Q: Which part of the target does this binder cover? The target is a coiled coil domain-containing protein from Pseudomonadota, and the binder is an antibody Fv made of a heavy-chain and a light-chain variable domain.
Target sequence: MNDNTNASSNGNRNEFIDRMKERLDDLDEKIEELKQKGDKLEGEAKKEYENRLHDLREKRREAKRKLDDVQSASEEKWQQFKDEAEHAWNALGNSFNYFKSHFK
Starting binder, heavy chain and light chain: VH: EVQLVESGGGLVQPGGSLRLSCATSGFEFGYYAMSWVRQPPGKALEWLGFIRNESRDFTTEYSASVKGRFSISRDNSQSILYLQMNTLRAEDSATYYCARGIHSKKAMDYWGQGTSVTVSS VL: DIVMTQSPSSLAVSAGEKVTMSCKSSQSLFYSYKKRNALAWYQQKPGQSPKLLIYWASDRYSGVPDRFTGSGSGTDFTLTINGVQAEDLAVYYCKQGLSLYTFGGGTKLELK

The predicted pose of the binder on its target:
Amino acid sequence: MNDNTNASSNGNRNEFIDRMKERLDDLDEKIEELKQKGDKLEGEAKKEYENRLHDLREKRREAKRKLDDVQSASEEKWQQFKDEAEHAWNALGNSFNYFKSHFK
Amino acid sequence: EVQLVESGGGLVQPGGSLRLSCATSGFEFGYYAMSWVRQPPGKALEWLGFIRNESRDFTTEYSASVKGRFSISRDNSQSILYLQMNTLRAEDSATYYCARGIHSKKAMDYWGQGTSVTVSS
Amino acid sequence: DIVMTQSPSSLAVSAGEKVTMSCKSSQSLFYSYKKRNALAWYQQKPGQSPKLLIYWASDRYSGVPDRFTGSGSGTDFTLTINGVQAEDLAVYYCKQGLSLYTFGGGTKLELK
Repeated sequence: MNDNTNASSNGNRNEFIDRMKERLDDLDEKIEELKQKGDKLEGEAKKEYENRLHDLREKRREAKRKLDDVQSASEEKWQQFKDEAEHAWNALGNSFNYFKSHFK
Repeated sequence: EVQLVESGGGLVQPGGSLRLSCATSGFEFGYYAMSWVRQPPGKALEWLGFIRNESRDFTTEYSASVKGRFSISRDNSQSILYLQMNTLRAEDSATYYCARGIHSKKAMDYWGQGTSVTVSS
Repeated sequence: DIVMTQSPSSLAVSAGEKVTMSCKSSQSLFYSYKKRNALAWYQQKPGQSPKLLIYWASDRYSGVPDRFTGSGSGTDFTLTINGVQAEDLAVYYCKQGLSLYTFGGGTKLELK
């Protein structure tokens, strides 16, 4: 059975973007859960927790900007920007996991 | 604590306009989609539309019943959601709720208490 | 457009009884990305705003008592209340979340 004749023949970029937006939505909700935990801390520990959470949110914004590059890229360059966005996502994921392990 | 508070309801004539506000607090507003839902007296809930979160570039979608007449917007710096209602009709009379969408659940987890809109001459 | 049909429109039961109510969609609510059905249940007590009870067809939202159980898949879904209490008097709405949002017409629960 061949491809659906009604489907766009070049949907790979849009599919990648949609998948990454789902991942960002999931991460944003997890970051909010971390904020709720940090609200129970006091004093210097709370301040450090909040500063590190801010840094994590900044890395999240950077990952979004890389995804915007994929969306606006030329047909020739979008695969390169896809690789950069995947790299930024992996680095963000590692930072999120490090944050969780450090601040149980 | 997550809070959503609607305001701006009232009495308006058919063909008129009204803008509703939903002040939010206690969460990172830009990370969440926000919905408007209405309920005519004694009747079922009706979803009207939503405005998506930052990762989805704050795009909007509307139900067929209000598309073209209603407009949803958000002020992310003030954490306020808006509903602009134009060309109002008697059937638009309802309690209007704002609700926070949570993508991981495909659901609306926090709701305001509602604001009443009455469209009559 | 996904149509959501709830039945019955109302029912009356005695406290302590088991209640089931039905929600049917015009097309499957299976969301392949999450491998779950995008179906939620909401409770609206008289004079109050709706509250989320169940999401992903069967997952209880935080603070929802065990007596509330969601089940079903595809196009057929059920909310069960095992041992109805007086505070459960409400209208119950299902809502699909697969393609935008659509509420069902509601099921009103009354106590005899």

A: It covers a helical surface crowded with charge. Target acids E22, D25, D26, D28, E29 and E32 lie near the bases K21, R57, R60 and K64, with L24 and I31 as small greasy spots between them. Residues are numbered sequentially along each chain. In the starting model, heavy-chain CDR-H2 does much of the work: R56 forms salt bridges with E22 and D25, E54 with R60, and D57 with K21 and K64. CDR-H3 reaches E22, D25 and E29, while light-chain CDR-L1 touches R19, E22 and D26. The structures and the binding outcomes here are all computed from models of the complex; none is measured.

Q: Heavy-chain E28, in CDR-H1, sits near target E32 and R57 with little contact. Does the E28Y mutation tend to improve or spoil predicted binding?

A: Seems to do neither, so the parent stays as it is. Y28 gains a backbone H-bond to E32, and heavy-chain Y31 now packs against I31. These additions look modest, which may be why the prediction hardly moves.

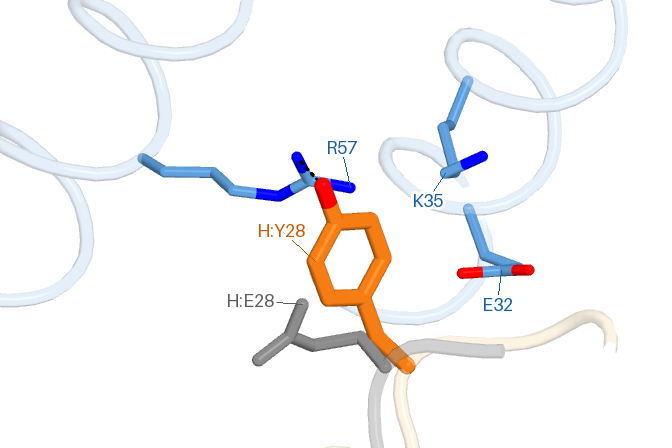
Heavy-chain E28Y near target E32, K35 and R57, with the old side chain in gray, the new one in orange and the target's residues in blue. The close-ups each come from a single predicted structure, whose polar contacts are dashed; a bond that most other predictions lack is treated as absent in the text.

Q: Next is heavy-chain N53 in CDR-H2, which H-bonds to target D25. Does N53H push the predicted affinity up or down?

A: Neither direction, it seems, and the parent is kept. H53 still H-bonds to D25 and also packs against it, but heavy-chain H103 loses its packing on E22. The gain and the loss plausibly cancel.

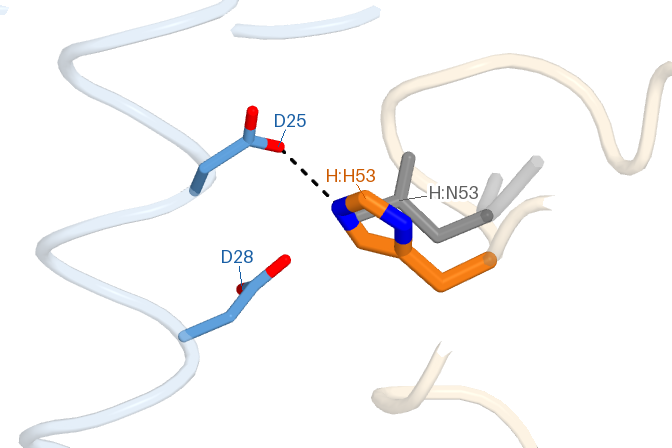
Heavy-chain N53H near target D25 and D28.

Q: Heavy-chain S55, also in CDR-H2, packs against target L24 and H-bonds to D25. Could S55D give the binder a tighter hold on the target?

A: No, a much looser hold is predicted, and the parent is unchanged. The model no longer places this mutant reliably, so there are no new contacts to read. A likely reason is charge: the mutation puts an acid where serine had been touching the acid D25.

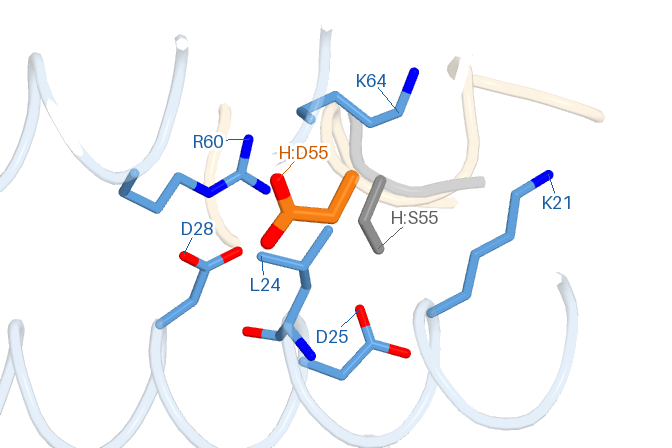
Heavy-chain S55D, laid onto the earlier design's pose, near target K21, L24, D25, D28, R60 and K64.

Q: Over to the light chain, where Y31 in CDR-L1 packs against target E22 and H-bonds to it. Would Y31D hurt the binder's predicted grip?

A: No, the grip should hold steady, though the mutation isn't adopted. D31 makes no lasting contact with the target, as might be expected of an acid facing E22. Elsewhere, heavy-chain E28 picks up a salt bridge with R57 and Y31 packs on R60, which may make up for the loss.

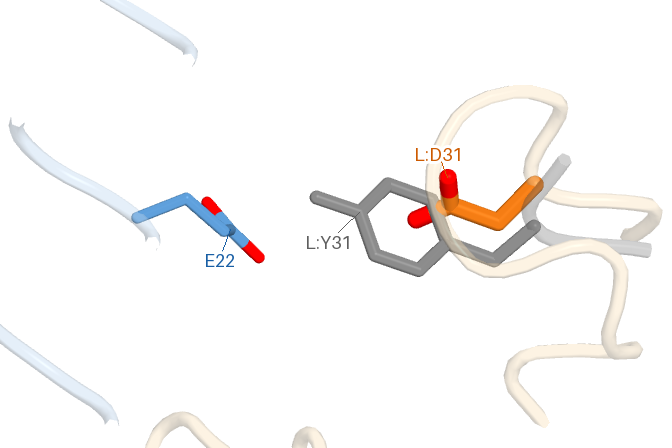
Light-chain Y31D near target E22.

Q: Heavy-chain R56 in CDR-H2 packs along target K21 and forms salt bridges with E22 and D25. Is R56H likely to strengthen binding?

A: No, the prediction is that it weakens it, so the parent keeps R56. H56 still packs on K21 and H-bonds to D25, but both salt bridges are gone. Histidine is shorter and carries at most a partial positive charge, so it probably answers this acidic pair less well. Heavy-chain S55 also swaps its H-bond from D25 to R60.

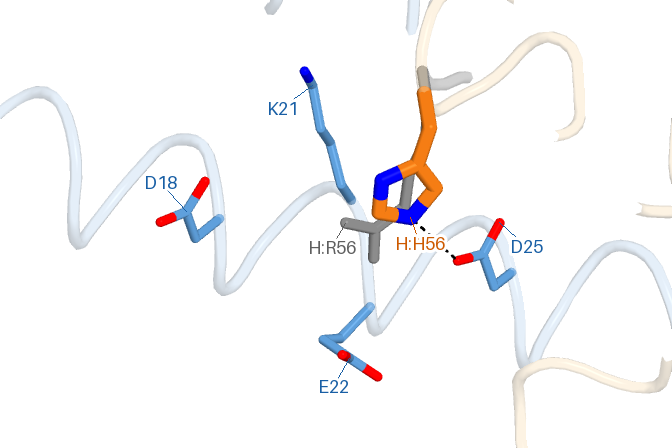
Heavy-chain R56H near target D18, K21, E22 and D25.

Q: Heavy-chain F27 in CDR-H1 lies at the edge of the interface, with only slight contact to target E32. Which describes the F27V mutant better: a stronger predicted binder than the parent, or a weaker one?

A: Neither; the two are predicted to bind about equally, and F27 remains. V27 has the same slight contact with E32. A side chain that touches the target so little probably has little to gain or lose there.

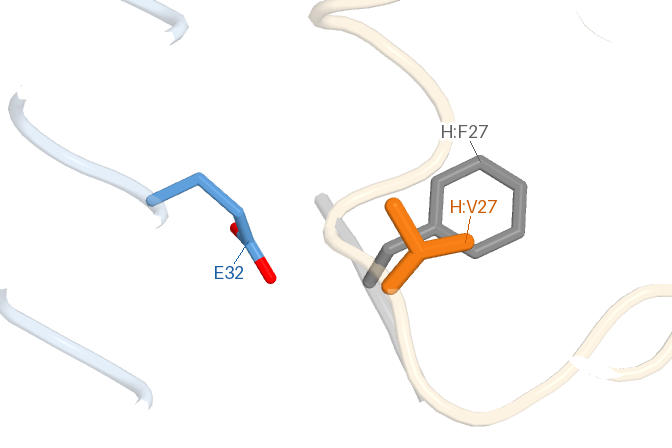
Heavy-chain F27V near target E32.

Q: Back to heavy-chain S55, which in the parent still packs on target L24 and H-bonds to D25. Does S55L tend to improve or spoil predicted binding?

A: It tends to improve it, and the S55L mutant becomes the parent. L55 packs against L24, D25, R60 and K64, and its backbone H-bonds to K21. The larger, greasy side chain probably covers more of this patch than serine can. Other contacts shift too: heavy-chain E28 gains a backbone H-bond to E32 and a salt bridge with R57, light-chain Y33 gains an H-bond to D18, and heavy-chain D57 loses its salt bridge with K21.

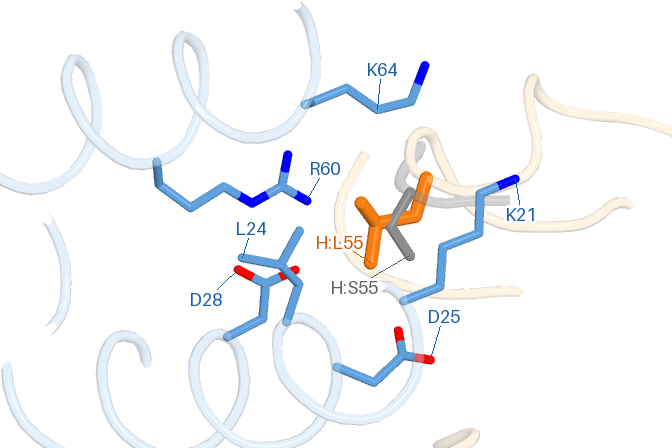
Heavy-chain S55L near target K21, L24, D25, D28, R60 and K64.

Q: With L55 in place, light-chain K34 in CDR-L1 forms a salt bridge with target D26. Does K34R push the predicted affinity up or down?

A: Up, and the mutation is carried forward. R34 keeps the salt bridge with D26, adds one with E22 and H-bonds to the backbone of E22. Both side chains are positive, but arginine has more groups to offer as H-bond donors, which probably helps it serve two acids at once. Heavy-chain I102 also packs on E29.

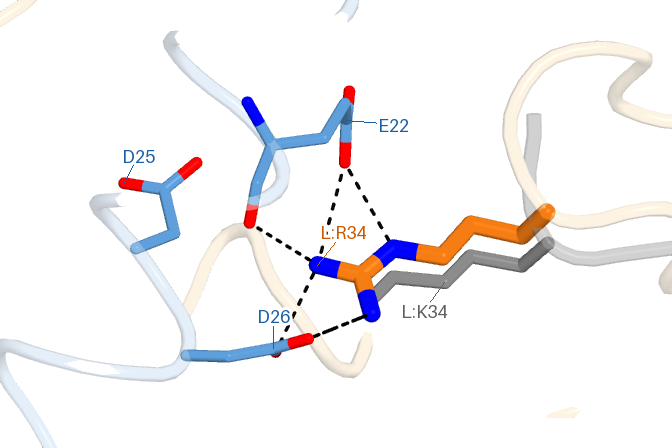
Light-chain K34R near target E22, D25 and D26.

Q: Heavy-chain E28 comes up again, now in a parent with L55 and light-chain R34. Here it has a backbone H-bond to target E32 and a salt bridge with R57. Could E28Y give the binder a tighter hold on the target this time?

A: Yes, a tighter hold is predicted, and Y28 joins the parent. It keeps the backbone H-bond and packs against E32, K35 and R57. Heavy-chain Y31 now packs on I31, and Y32 H-bonds to E32. The broad aromatic side chain seems to be worth more than the salt bridge it replaces. In the original binder the same mutation made no clear difference, and the contacts don't fully explain why the background matters.

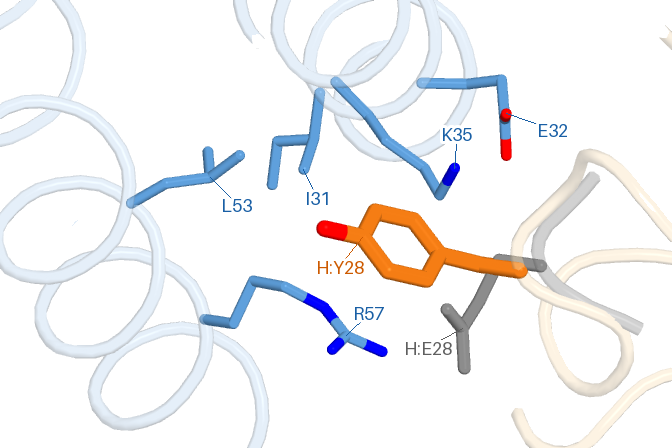
Heavy-chain E28Y near target I31, E32, K35, L53 and R57.

Q: Heavy-chain D57 in CDR-H2 forms a salt bridge with target K64 but also sits close to D68, a like charge. Would D57F hurt the predicted grip?

A: Yes, it would weaken it severely, so D57 stays in the parent. F57 packs on Q71 instead, the whole pose shifts, and heavy-chain Y31 and Y32 lose their contacts with I31, R57 and E32. Phenylalanine can't replace the charge pairing with K64, and that probably outweighs any relief from D68.

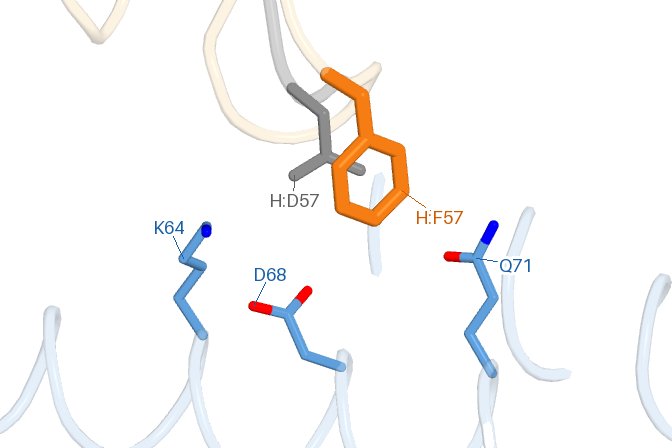
Heavy-chain D57F near target K64, D68 and Q71.

Q: At heavy-chain position 28, the parent's tyrosine packs on target E32, K35 and R57. Is Y28L likely to strengthen binding?

A: No, it is probably neutral, and the parent keeps Y28. L28 makes the same set of contacts, including the backbone H-bond to E32. That suggests a sizeable greasy side chain is enough here, aromatic or not.

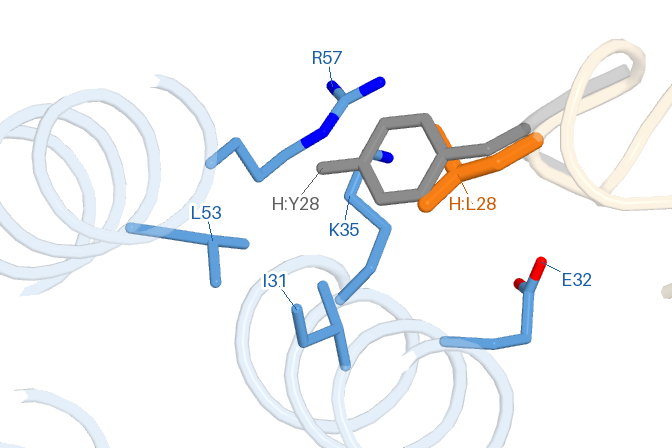
Heavy-chain Y28L near target I31, E32, K35, L53 and R57.

Q: Heavy-chain Y31 in CDR-H1 packs on target D28 and I31 and H-bonds to R57. Which describes the Y31E mutant better: a stronger predicted binder than the parent, or a weaker one?

A: A weaker one, by a wide margin, and it is dropped. The modelled binder takes up a different pose, in which E31 forms salt bridges with R19 and R23. A negative charge is probably unwelcome at the original spot, close to D28.

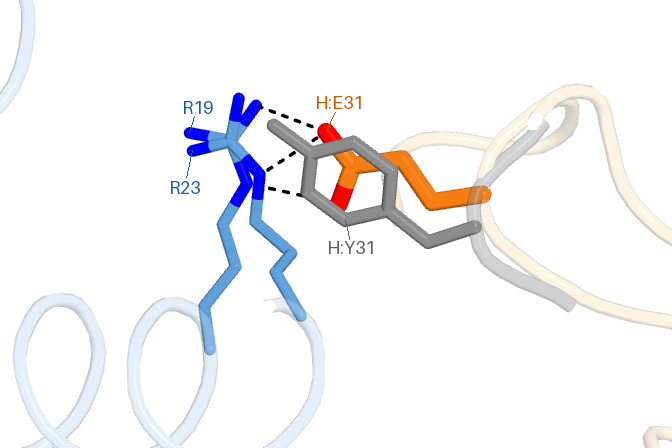
Heavy-chain Y31E near target R19 and R23, with the old binder laid onto the new pose.

Q: What about Y31V at the same heavy-chain position: does it tend to improve or spoil predicted binding?

A: It tends to spoil it, so Y31 remains in the parent. V31 packs on D28 and E32 but loses I31 and the H-bond to R57. Nearby, Y28 no longer packs on K35 or R57, and Y32 loses its H-bond to E32. Valine is probably too small, and it has no polar group to offer.

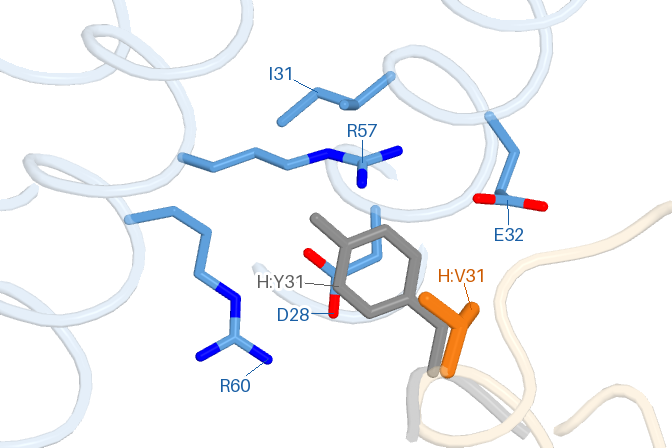
Heavy-chain Y31V near target D28, I31, E32, R57 and R60.

Q: And heavy-chain Y31R: does it push the predicted affinity up or down?

A: Down, and the parent is unchanged. R31 keeps only its packing on D28. Y28 loses its backbone H-bond to E32 and its packing on K35 and R57, although L55 gains contact with K21. Arginine's full positive charge probably sits poorly near R57.

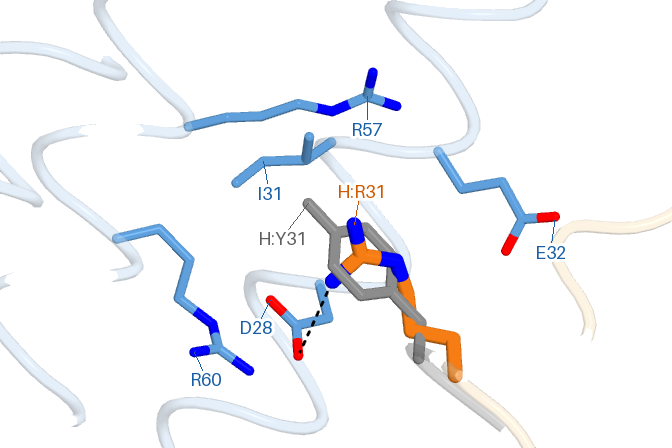
Heavy-chain Y31R near target D28, I31, E32, R57 and R60.

Q: One more at that position. Could heavy-chain Y31H give the binder a tighter hold on the target?

A: No, the predicted hold stays similar, and Y31 is retained. H31 packs on D28, I31 and E32 and H-bonds to E32. The H-bond to R57 goes, as does the one from Y32 to E32, while Y28 gains packing on I31. Like tyrosine, histidine is an aromatic ring that can also H-bond, which may be why it is tolerated.

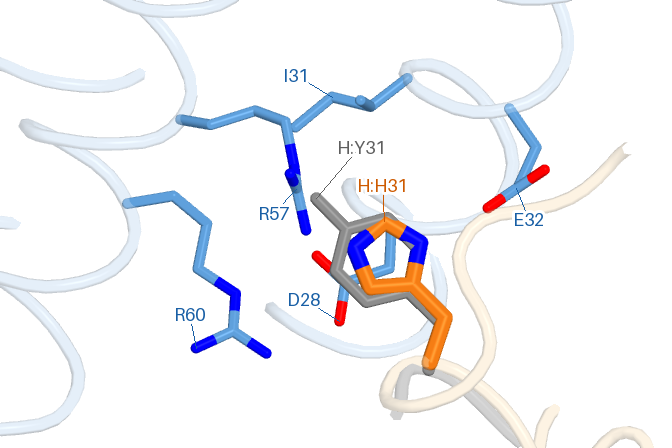
Heavy-chain Y31H near target D28, I31, E32, R57 and R60.

Q: Which design comes out on top overall?

A: The one with heavy-chain E28Y/S55L and light-chain K34R, predicted to bind far better than the starting binder.
Final binder, heavy chain and light chain: VH: EVQLVESGGGLVQPGGSLRLSCATSGFYFGYYAMSWVRQPPGKALEWLGFIRNELRDFTTEYSASVKGRFSISRDNSQSILYLQMNTLRAEDSATYYCARGIHSKKAMDYWGQGTSVTVSS VL: DIVMTQSPSSLAVSAGEKVTMSCKSSQSLFYSYRKRNALAWYQQKPGQSPKLLIYWASDRYSGVPDRFTGSGSGTDFTLTINGVQAEDLAVYYCKQGLSLYTFGGGTKLELK

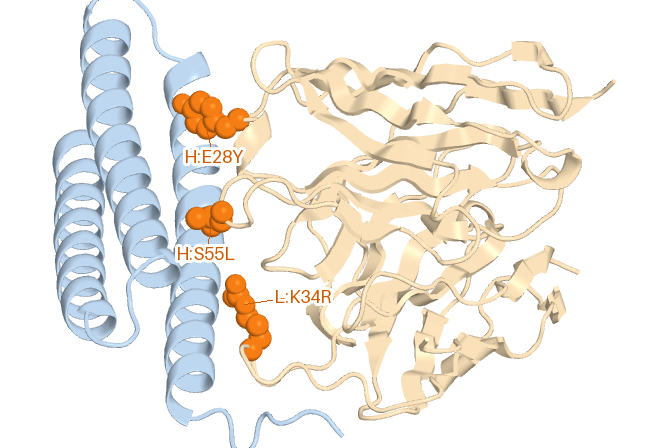
The whole final complex, with the target in pale blue, the binder in pale orange and the side chains that differ from the start as orange spheres.

Q: What does this target want from a binder, then?

A: The predictions favor matching its charges closely and filling the small greasy gaps between them. At heavy-chain 55, they favor leucine over L24 and the neighbouring side chains, and disfavor aspartate strongly. Heavy-chain 56 wants arginine for E22 and D25; histidine falls short. Heavy-chain 57 should keep its acid for K64, since phenylalanine, the only replacement tried, does badly. Light-chain 34 favors arginine over lysine, facing E22 and D26.

Heavy-chain 31 suits an aromatic side chain that can also H-bond: tyrosine and histidine score alike in the predictions, valine and arginine do worse, and glutamate does far worse. At heavy-chain 28, tyrosine or leucine serves well beside E32, K35 and R57, but tyrosine's advantage over glutamate appears only once L55 and light-chain R34 are present, and which of those matters is untested. Heavy-chain 27 and 53 and light-chain 31 each tolerate the one change tried, all in the original binder. Above all, avoid setting an acid against the target's acidic stretch or giving up a salt bridge without a replacement. Whether any of these designs really binds remains unknown.